Side-chain replacements in a minibinder against an anti-sigma factor antagonist

The target is an anti-sigma factor antagonist from Thalassoglobus, or possibly one domain of it.

Target sequence: MTLNRSNFFDWKQDGKIHVVTLRVEMLTDEENLEQFDQELASIVESAMPCHMVCDLSSVRYVSSSAIGKFISLHRKMMRTNGQLILCGLQSAVKDILATSHLLKYFHVTDDASQAIKKLK

Starting binder sequence: MRVTLEEIERRYGPRIMRLVREIKGEFENPEEASFMIEILYHAMKAMGEDDYEEFLIDVLRAARRRRR

Backbone model:
């Protein structure tokens, strides 16, 4: 059932919680972002209702397109009675979200353990 | 960017554009405003009008809380 092979992330399931740990340092390439988005959407669609934790601890930079994809995922999770939590934000990514007025828009924790506890 | 604003207005109309312009107004730095408009443009591709409006209201609410 699980797609645990991806160019973009590792995926683990903990009950209804899906922990997606990104393996890329830059979320900037438009073409790769579409594949990334499709893979995440597939997880949500196959497992609804579900919660998702996206661990961005490896990510040093996100583009406006990548942020748009996370917004879309956030809204999709809300519509299906789930939550998206972002964690592990490096200072550069946290700064980008803060200056865009999005840091408080998303649900954010320091790490995946805290995110999982919040969802249980 | 002018093209991204035109695309948003074309898709959703002037009522939604007023919210977008209010969000743009929360930025003093034009480069940060431009980056945010790009974010709004990319977000619209996956949302219907009602969902997008709720998103924009949430963003405005978040932006204005920081100014208090």
């Amino acid at each position: 059932m699980t797609l645990n092979r991806s160019n973009f992330f590792d995926w683990k399931q903990d009950g209804k919680i899906h922990v997606v740990t990104l393996r890329v340092e830059m979320l900037t390439d438009e073409e790769n972002l579409e594949q990334f988005d499709q893979e995440l959407a597939s997880i949500v669609e196959s497992a609804m209702p579900c919660h998702m934790v996206c661990d961005l601890s490896s990510v040093r930079y996100v583009s406006s397109s990548a942020i748009g994809k996370f917004i879309s995922l956030h809204r999709k999770m809300m519509r299906t009675n789930g939550q998206l939590i972002l964690c592990g934000l490096q200072s550069a990514v946290k700064d980008i979200l803060a200056t865009s007025h999005l840091l408080k828009y998303f649900h954010v924790t320091d790490d995946a353990s805290q995110a999982i506890k919040k969802l249980k | 960017m002018r093209v991204t604003l035109e695309e948003i207005e074309r898709r959703y109309g002037p009522r939604i554009m007023r919210l977008v312009r209010e969000i743009k107004g929360e930025f003093e730095n034009p480069e940060e405003a431009s980056f945010m408009i790009e974010i709004l443009y990319h977000a619209m591709k996956a949302m219907g009008e009602d969902d997008y409006e709720e998103f924009l209201i949430d963003v405005l609410r978040a932006a204005r809380r920081r100014r208090r």

All structures and binding outcomes described here are computed predictions, not measurements.

The first variant makes the replacement R65K in a loop near the binder's C-terminus, where the arginine lies close to the like charge of target K104. It scores level with the incumbent, which is the starting design, and is not kept. The lysine, still positive, has no steady target contact.

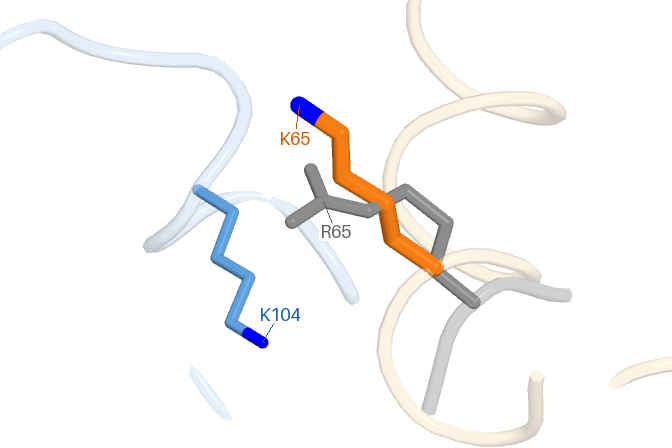
R65K beside target K104, with the old side chain in gray, the new one in orange and the target in blue. Each close-up shows one of several predicted models, with close polar atoms joined by dashes; some don't hold up in repeat predictions, and the text doesn't count them.

D58N alters a helix 4 aspartate that forms a salt bridge with target R75 and packs against target Y105. The prediction hardly moves, and the incumbent stays. The neutral amide holds neither contact, suggesting that this salt bridge is dispensable, perhaps because binder D51 and E54 also pair with R75.

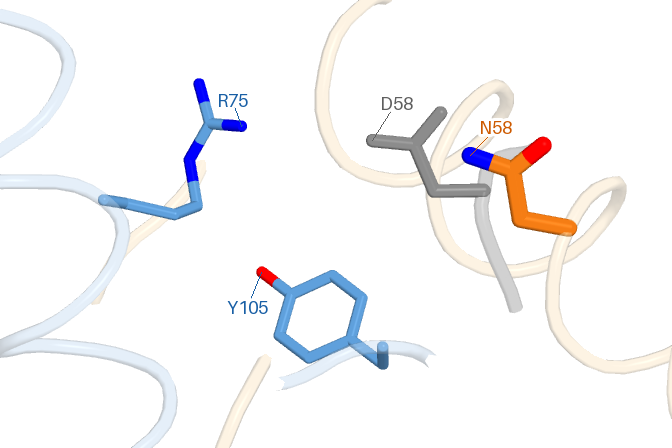
D58N with target R75 and Y105.

The next variant combines F35L and A43F in helix 3 with D51N in the following loop. F35 packs against target S63, S64, I67 and I96, A43 meets target I71, and D51 pairs with target R75 and R79. By the model, this variant is far less likely to bind. It cannot be placed on the target with confidence. Lost aromatic packing, crowding at position 43 and a lost charge are all possible causes.

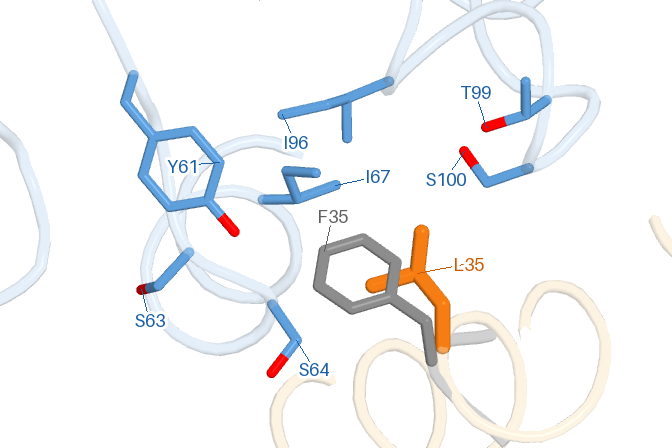
F35L with target S63, S64, I67, I96 and nearby residues.

E26L in helix 2 is tried with M36L and A43P in helix 3. E26 grazes target H101, M36 rests on target S100, and A43 on target I71. The combination scores below the incumbent and is dropped. L26 packs against H101 and P43 still meets I71, but L36 only brushes S100 and target L102. Weaker packing at position 36 or a proline straining the helix could account for the decline.

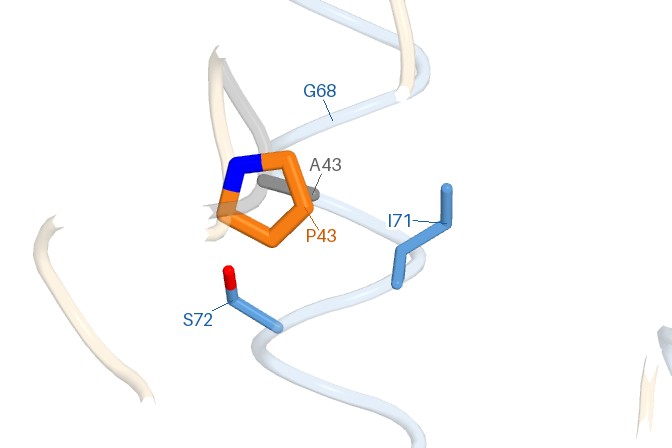
A43P with target G68, I71 and S72.

R65N returns to the loop arginine near target K104, this time removing its charge. The model finds binding about as likely as before, so R65 remains. The asparagine has no lasting contact, and any repulsion it relieves seems minor.

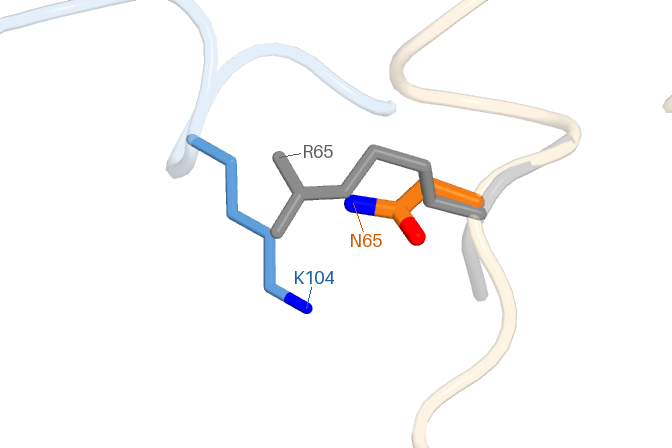
R65N with target K104.

V59I enlarges a helix 4 valine that only just reaches target L102 and Y105. The variant ties with the incumbent and is set aside. Isoleucine packs against both residues, as suits their nonpolar surfaces, but the added contact brings no evident benefit.

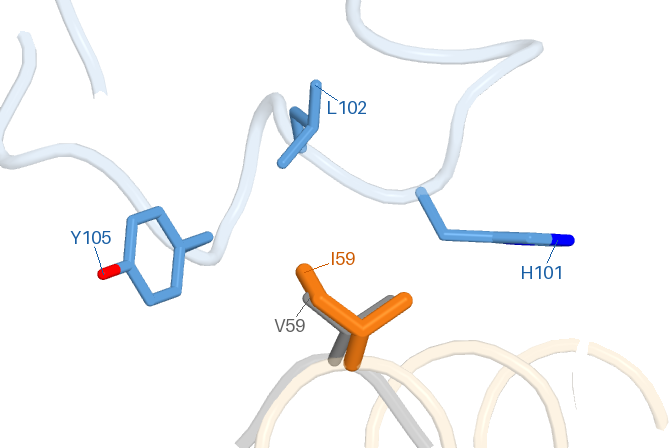
V59I with target H101, L102 and Y105.

Also in helix 4, F55W replaces a ring that packs against target I71, R75 and Y105. This design is less likely to bind, by the model. The binder shifts on the target: W55 now lies against target H101 and L102 and hydrogen-bonds to the S100 backbone, while binder F27 and F35 lose some of their packing. The larger indole probably does not fit the original site.

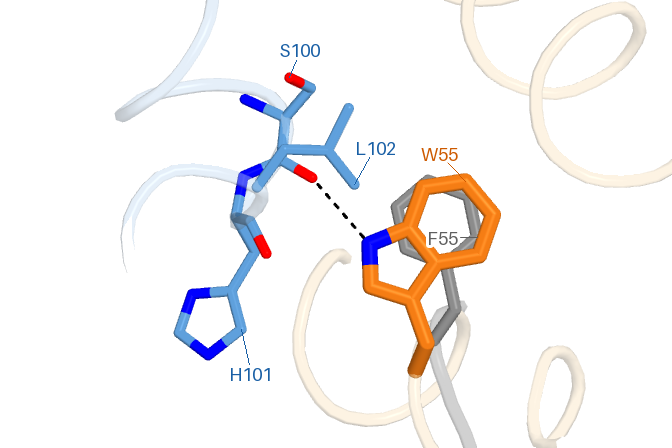
F55W with target S100, H101 and L102, the old binder superposed on the new pose.

A46L in helix 3 is combined with E54D in helix 4 and R65N. A46 grazes target S72, E54 forms a salt bridge with target R75, and R65 sits near target K104. The result is essentially unchanged, and none is retained. L46 packs against target K69 and S72, the shorter D54 keeps the salt bridge, and N65 again has no steady partner.

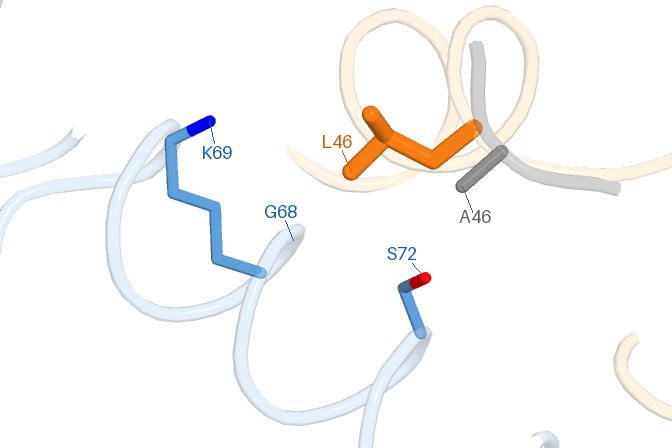
A46L with target G68, K69 and S72.

F27Y adds a hydroxyl to the loop phenylalanine resting on target S100 and H101. It scores below the incumbent, although the tyrosine keeps both contacts and adds a hydrogen bond to the S100 backbone. The contacts do not explain the drop, though the cost of removing water from the hydroxyl may contribute.

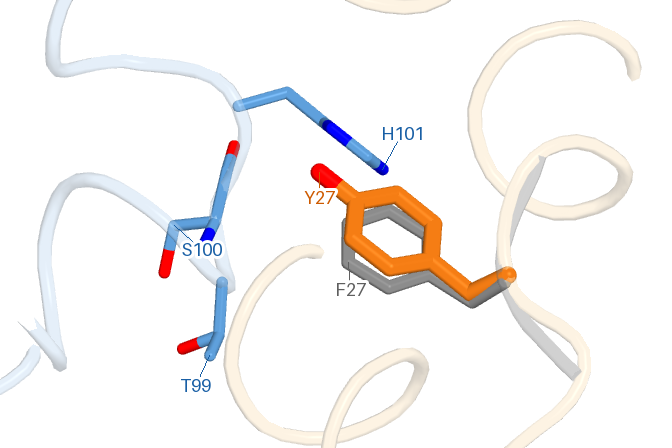
F27Y with target T99, S100 and H101.

G48P falls in the loop between helices 3 and 4, where the glycine has no steady target contact. The model rates this variant more likely to bind, and it becomes the incumbent. P48 packs against target R79. Elsewhere, binder A43 gains packing on target G68, V59 on target L102, and the A46 backbone hydrogen-bonds to target S72. Proline may stiffen the loop and help seat the flanking helices.

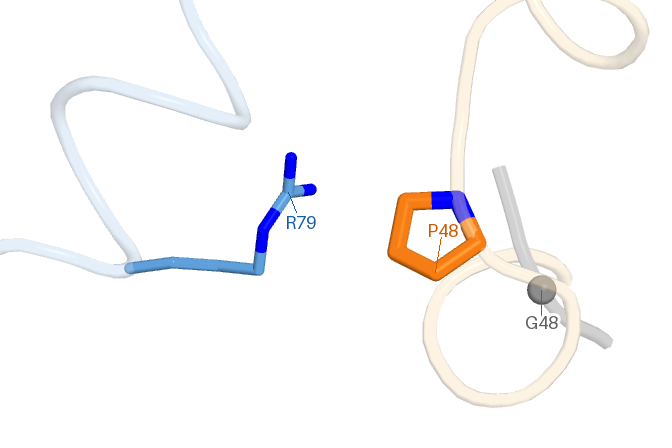
G48P with target R79.

On this background, M36W, E54D and V59A are made together. M36 packs against target S100 and L102, E54 now barely reaches target R75, and V59 lies against target L102 and Y105. The variant scores far below the incumbent. W36 keeps its partners and hydrogen-bonds to the S100 backbone, and D54 still brushes R75, but A59 loses contact and binder F27 leaves S100. Since E54D was tolerated earlier, the bulky tryptophan and the undersized alanine are the likelier causes.

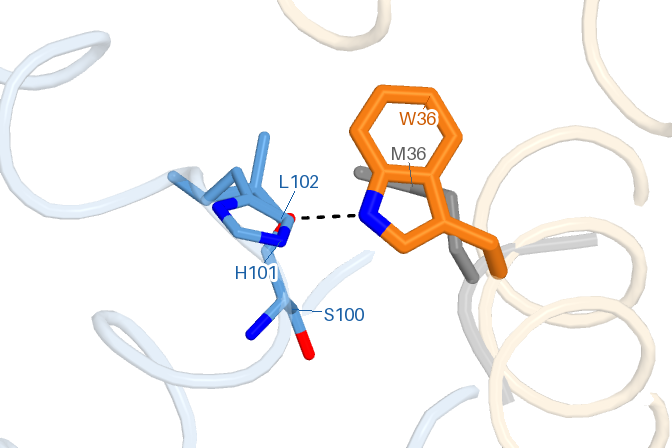
M36W with target S100, H101 and L102.

Another variant joins F27E and R65Q, both in loops, to E32D in helix 3. F27 packs against target S100 and H101, whereas E32 and R65 only graze target T99 and K104, respectively. Binding is less likely, by the model, and the incumbent stands. D32 and Q65 remain peripheral, and E27 merely brushes T99 and H101. Trading a well-packed ring for a carboxylate is a plausible cause, though it is not tested alone.

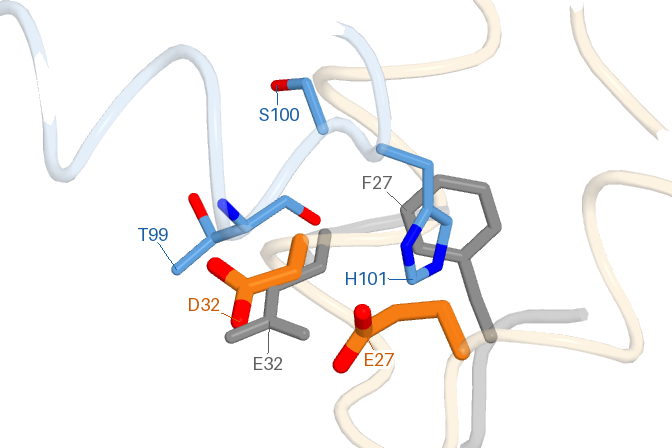
F27E and E32D with target T99, S100 and H101.

E26L is then tried alone, at a helix 2 position that now makes a backbone hydrogen bond to target H101. It scores above the incumbent and is carried forward with G48P. The leucine packs against H101, and binder E32 settles onto target T99. A nonpolar side chain seems to suit the histidine ring, which suggests that the earlier decline with E26L came from M36L or A43P, although the background also differs.

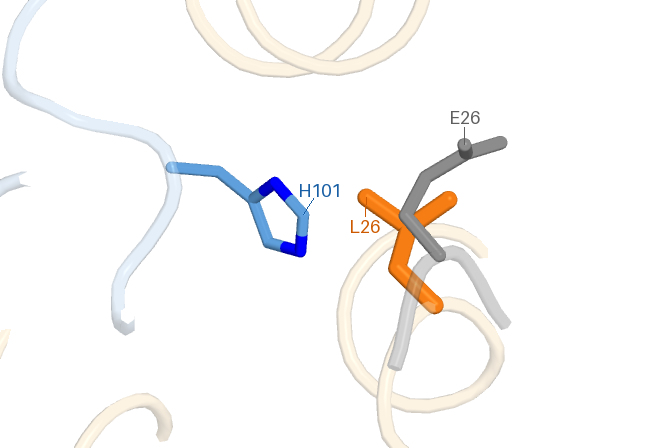
E26L with target H101.

I39N in helix 3 accompanies E54I and A63N in helix 4. I39 packs among target S64, I67 and L102, E54 skims target R75, and A63 rests on target H101. By the model, the resulting design is much less likely to bind. N39 keeps its neighbors and hydrogen-bonds to target S100, N63 hydrogen-bonds to H101, and I54 remains marginal. The new bonds may fail to repay burying an amide between two hydrophobic side chains, but the three effects cannot be separated.

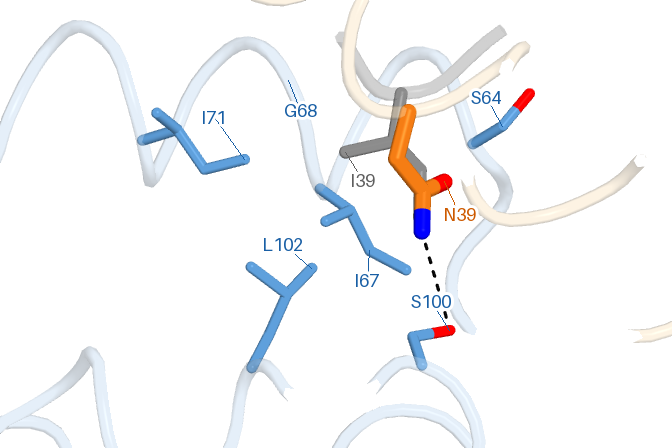
I39N with target S64, I67, S100, L102 and nearby residues.

F27S, F35M and V59F alter three packing positions: F27 on target S100 and H101, F35 on target S63, S64, I67 and I96, and V59 on target L102 and Y105. Together they score below the incumbent. S27 loses contact, M35 touches the target only lightly, and F59 lies against H101 and L102. Binder E38 also loses its hydrogen bond to S64. The new ring apparently cannot make up for the two removed.

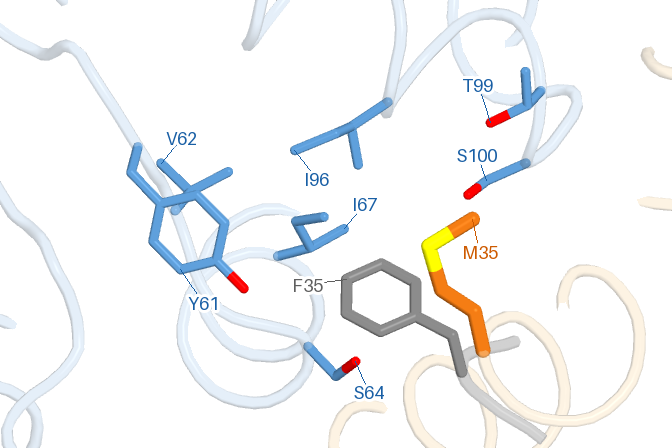
F35M with target S64, I67, I96, T99, S100 and nearby residues.

A62I enlarges a helix 4 alanine lying against target K104 and Y105. The model sees no real difference, so alanine stays. Isoleucine meets the same two residues while binder V59 loses its packing on target L102, so the extra bulk may simply redistribute contact.

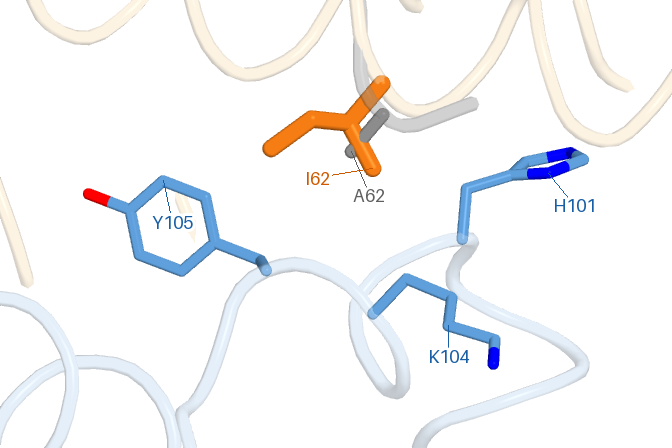
A62I with target H101, K104 and Y105.

R2K, near the N-terminus, is combined with E32D in helix 3 and M47S in the loop after it. R2 has no steady target contact, E32 packs against target T99, and M47 now only grazes target I71, R75 and R79. This variant scores above the incumbent, and all three replacements are kept. K2 remains uninvolved, D32 stays on T99, and S47 hydrogen-bonds to target S72. Binder D50 takes over the salt bridges to R75 and R79 from D51, and P48 leaves R79. A small polar residue may let the loop fit this polar patch better, although M47S is not isolated.

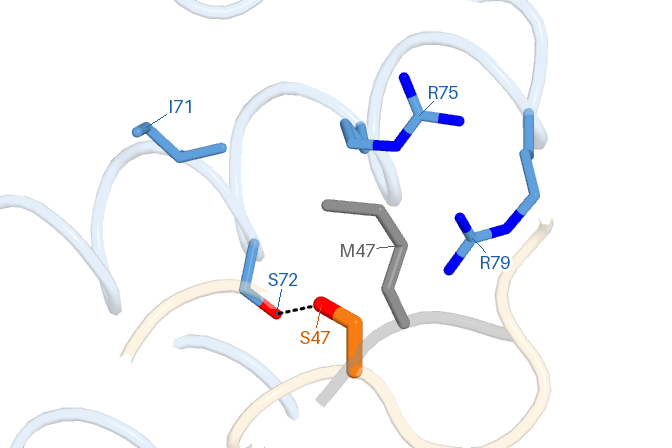
M47S with target I71, S72, R75 and R79.

R66D reverses the charge of a C-terminal loop residue that has no steady target contact in the incumbent. It scores about the same and is not adopted. D66 packs against and hydrogen-bonds to target H101, but binder L26 loses its packing there, so gain and loss may cancel.

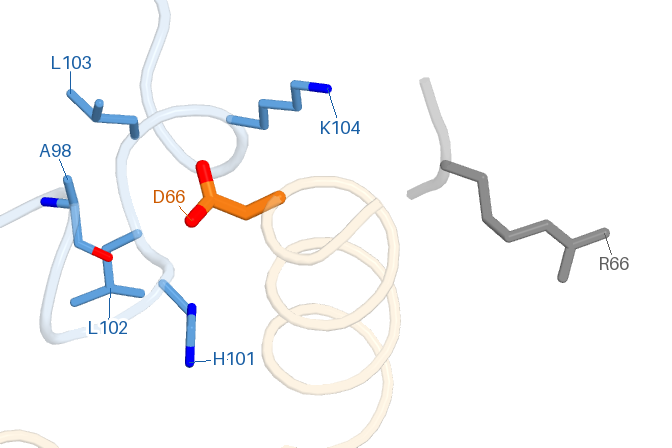
R66D with target H101, K104 and nearby residues, the old binder superposed on the new pose.

The best design overall carries R2K, E26L, E32D, M47S and G48P. It scores far above the starting design, and its interface is predicted with confidence.

Final binder sequence: MKVTLEEIERRYGPRIMRLVREIKGLFENPEDASFMIEILYHAMKASPEDDYEEFLIDVLRAARRRRR

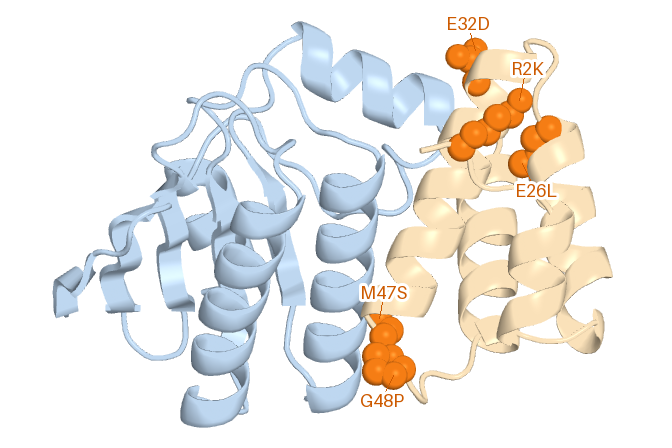
The final complex, with the target in pale blue, the binder in pale orange and side chains that differ from the start as orange spheres.

For this target, the predictions favor a closely fitted nonpolar center. Binder F35, M36, I39, A43 and F55 cover target I67, I71, I96 and L102 and their neighbors, while E38 and H42 meet target S64. Around target H101, leucine is preferred to glutamate at binder position 26, and phenylalanine to tyrosine at 27. Valine or isoleucine suits position 59, beside target Y105. At the polar edge, the favored loop has proline at 48 and a serine at 47 that bonds to target S72. Acidic residues face target R75 and R79, with D50 pairing with both and E54 and D58 with R75. Positions 62, 65 and 66 tolerate the replacements tried without predicted gain.

The predictions argue against tryptophan at 55. With less certainty, because these replacements came in groups, they also disfavor removing the rings at 27 and 35, tryptophan at 36, a polar residue at 39, bulk or proline at 43, and alanine at 59. New hydrogen bonds to target S100 appear only in variants that score lower, so preserving the existing packing there looks the better choice.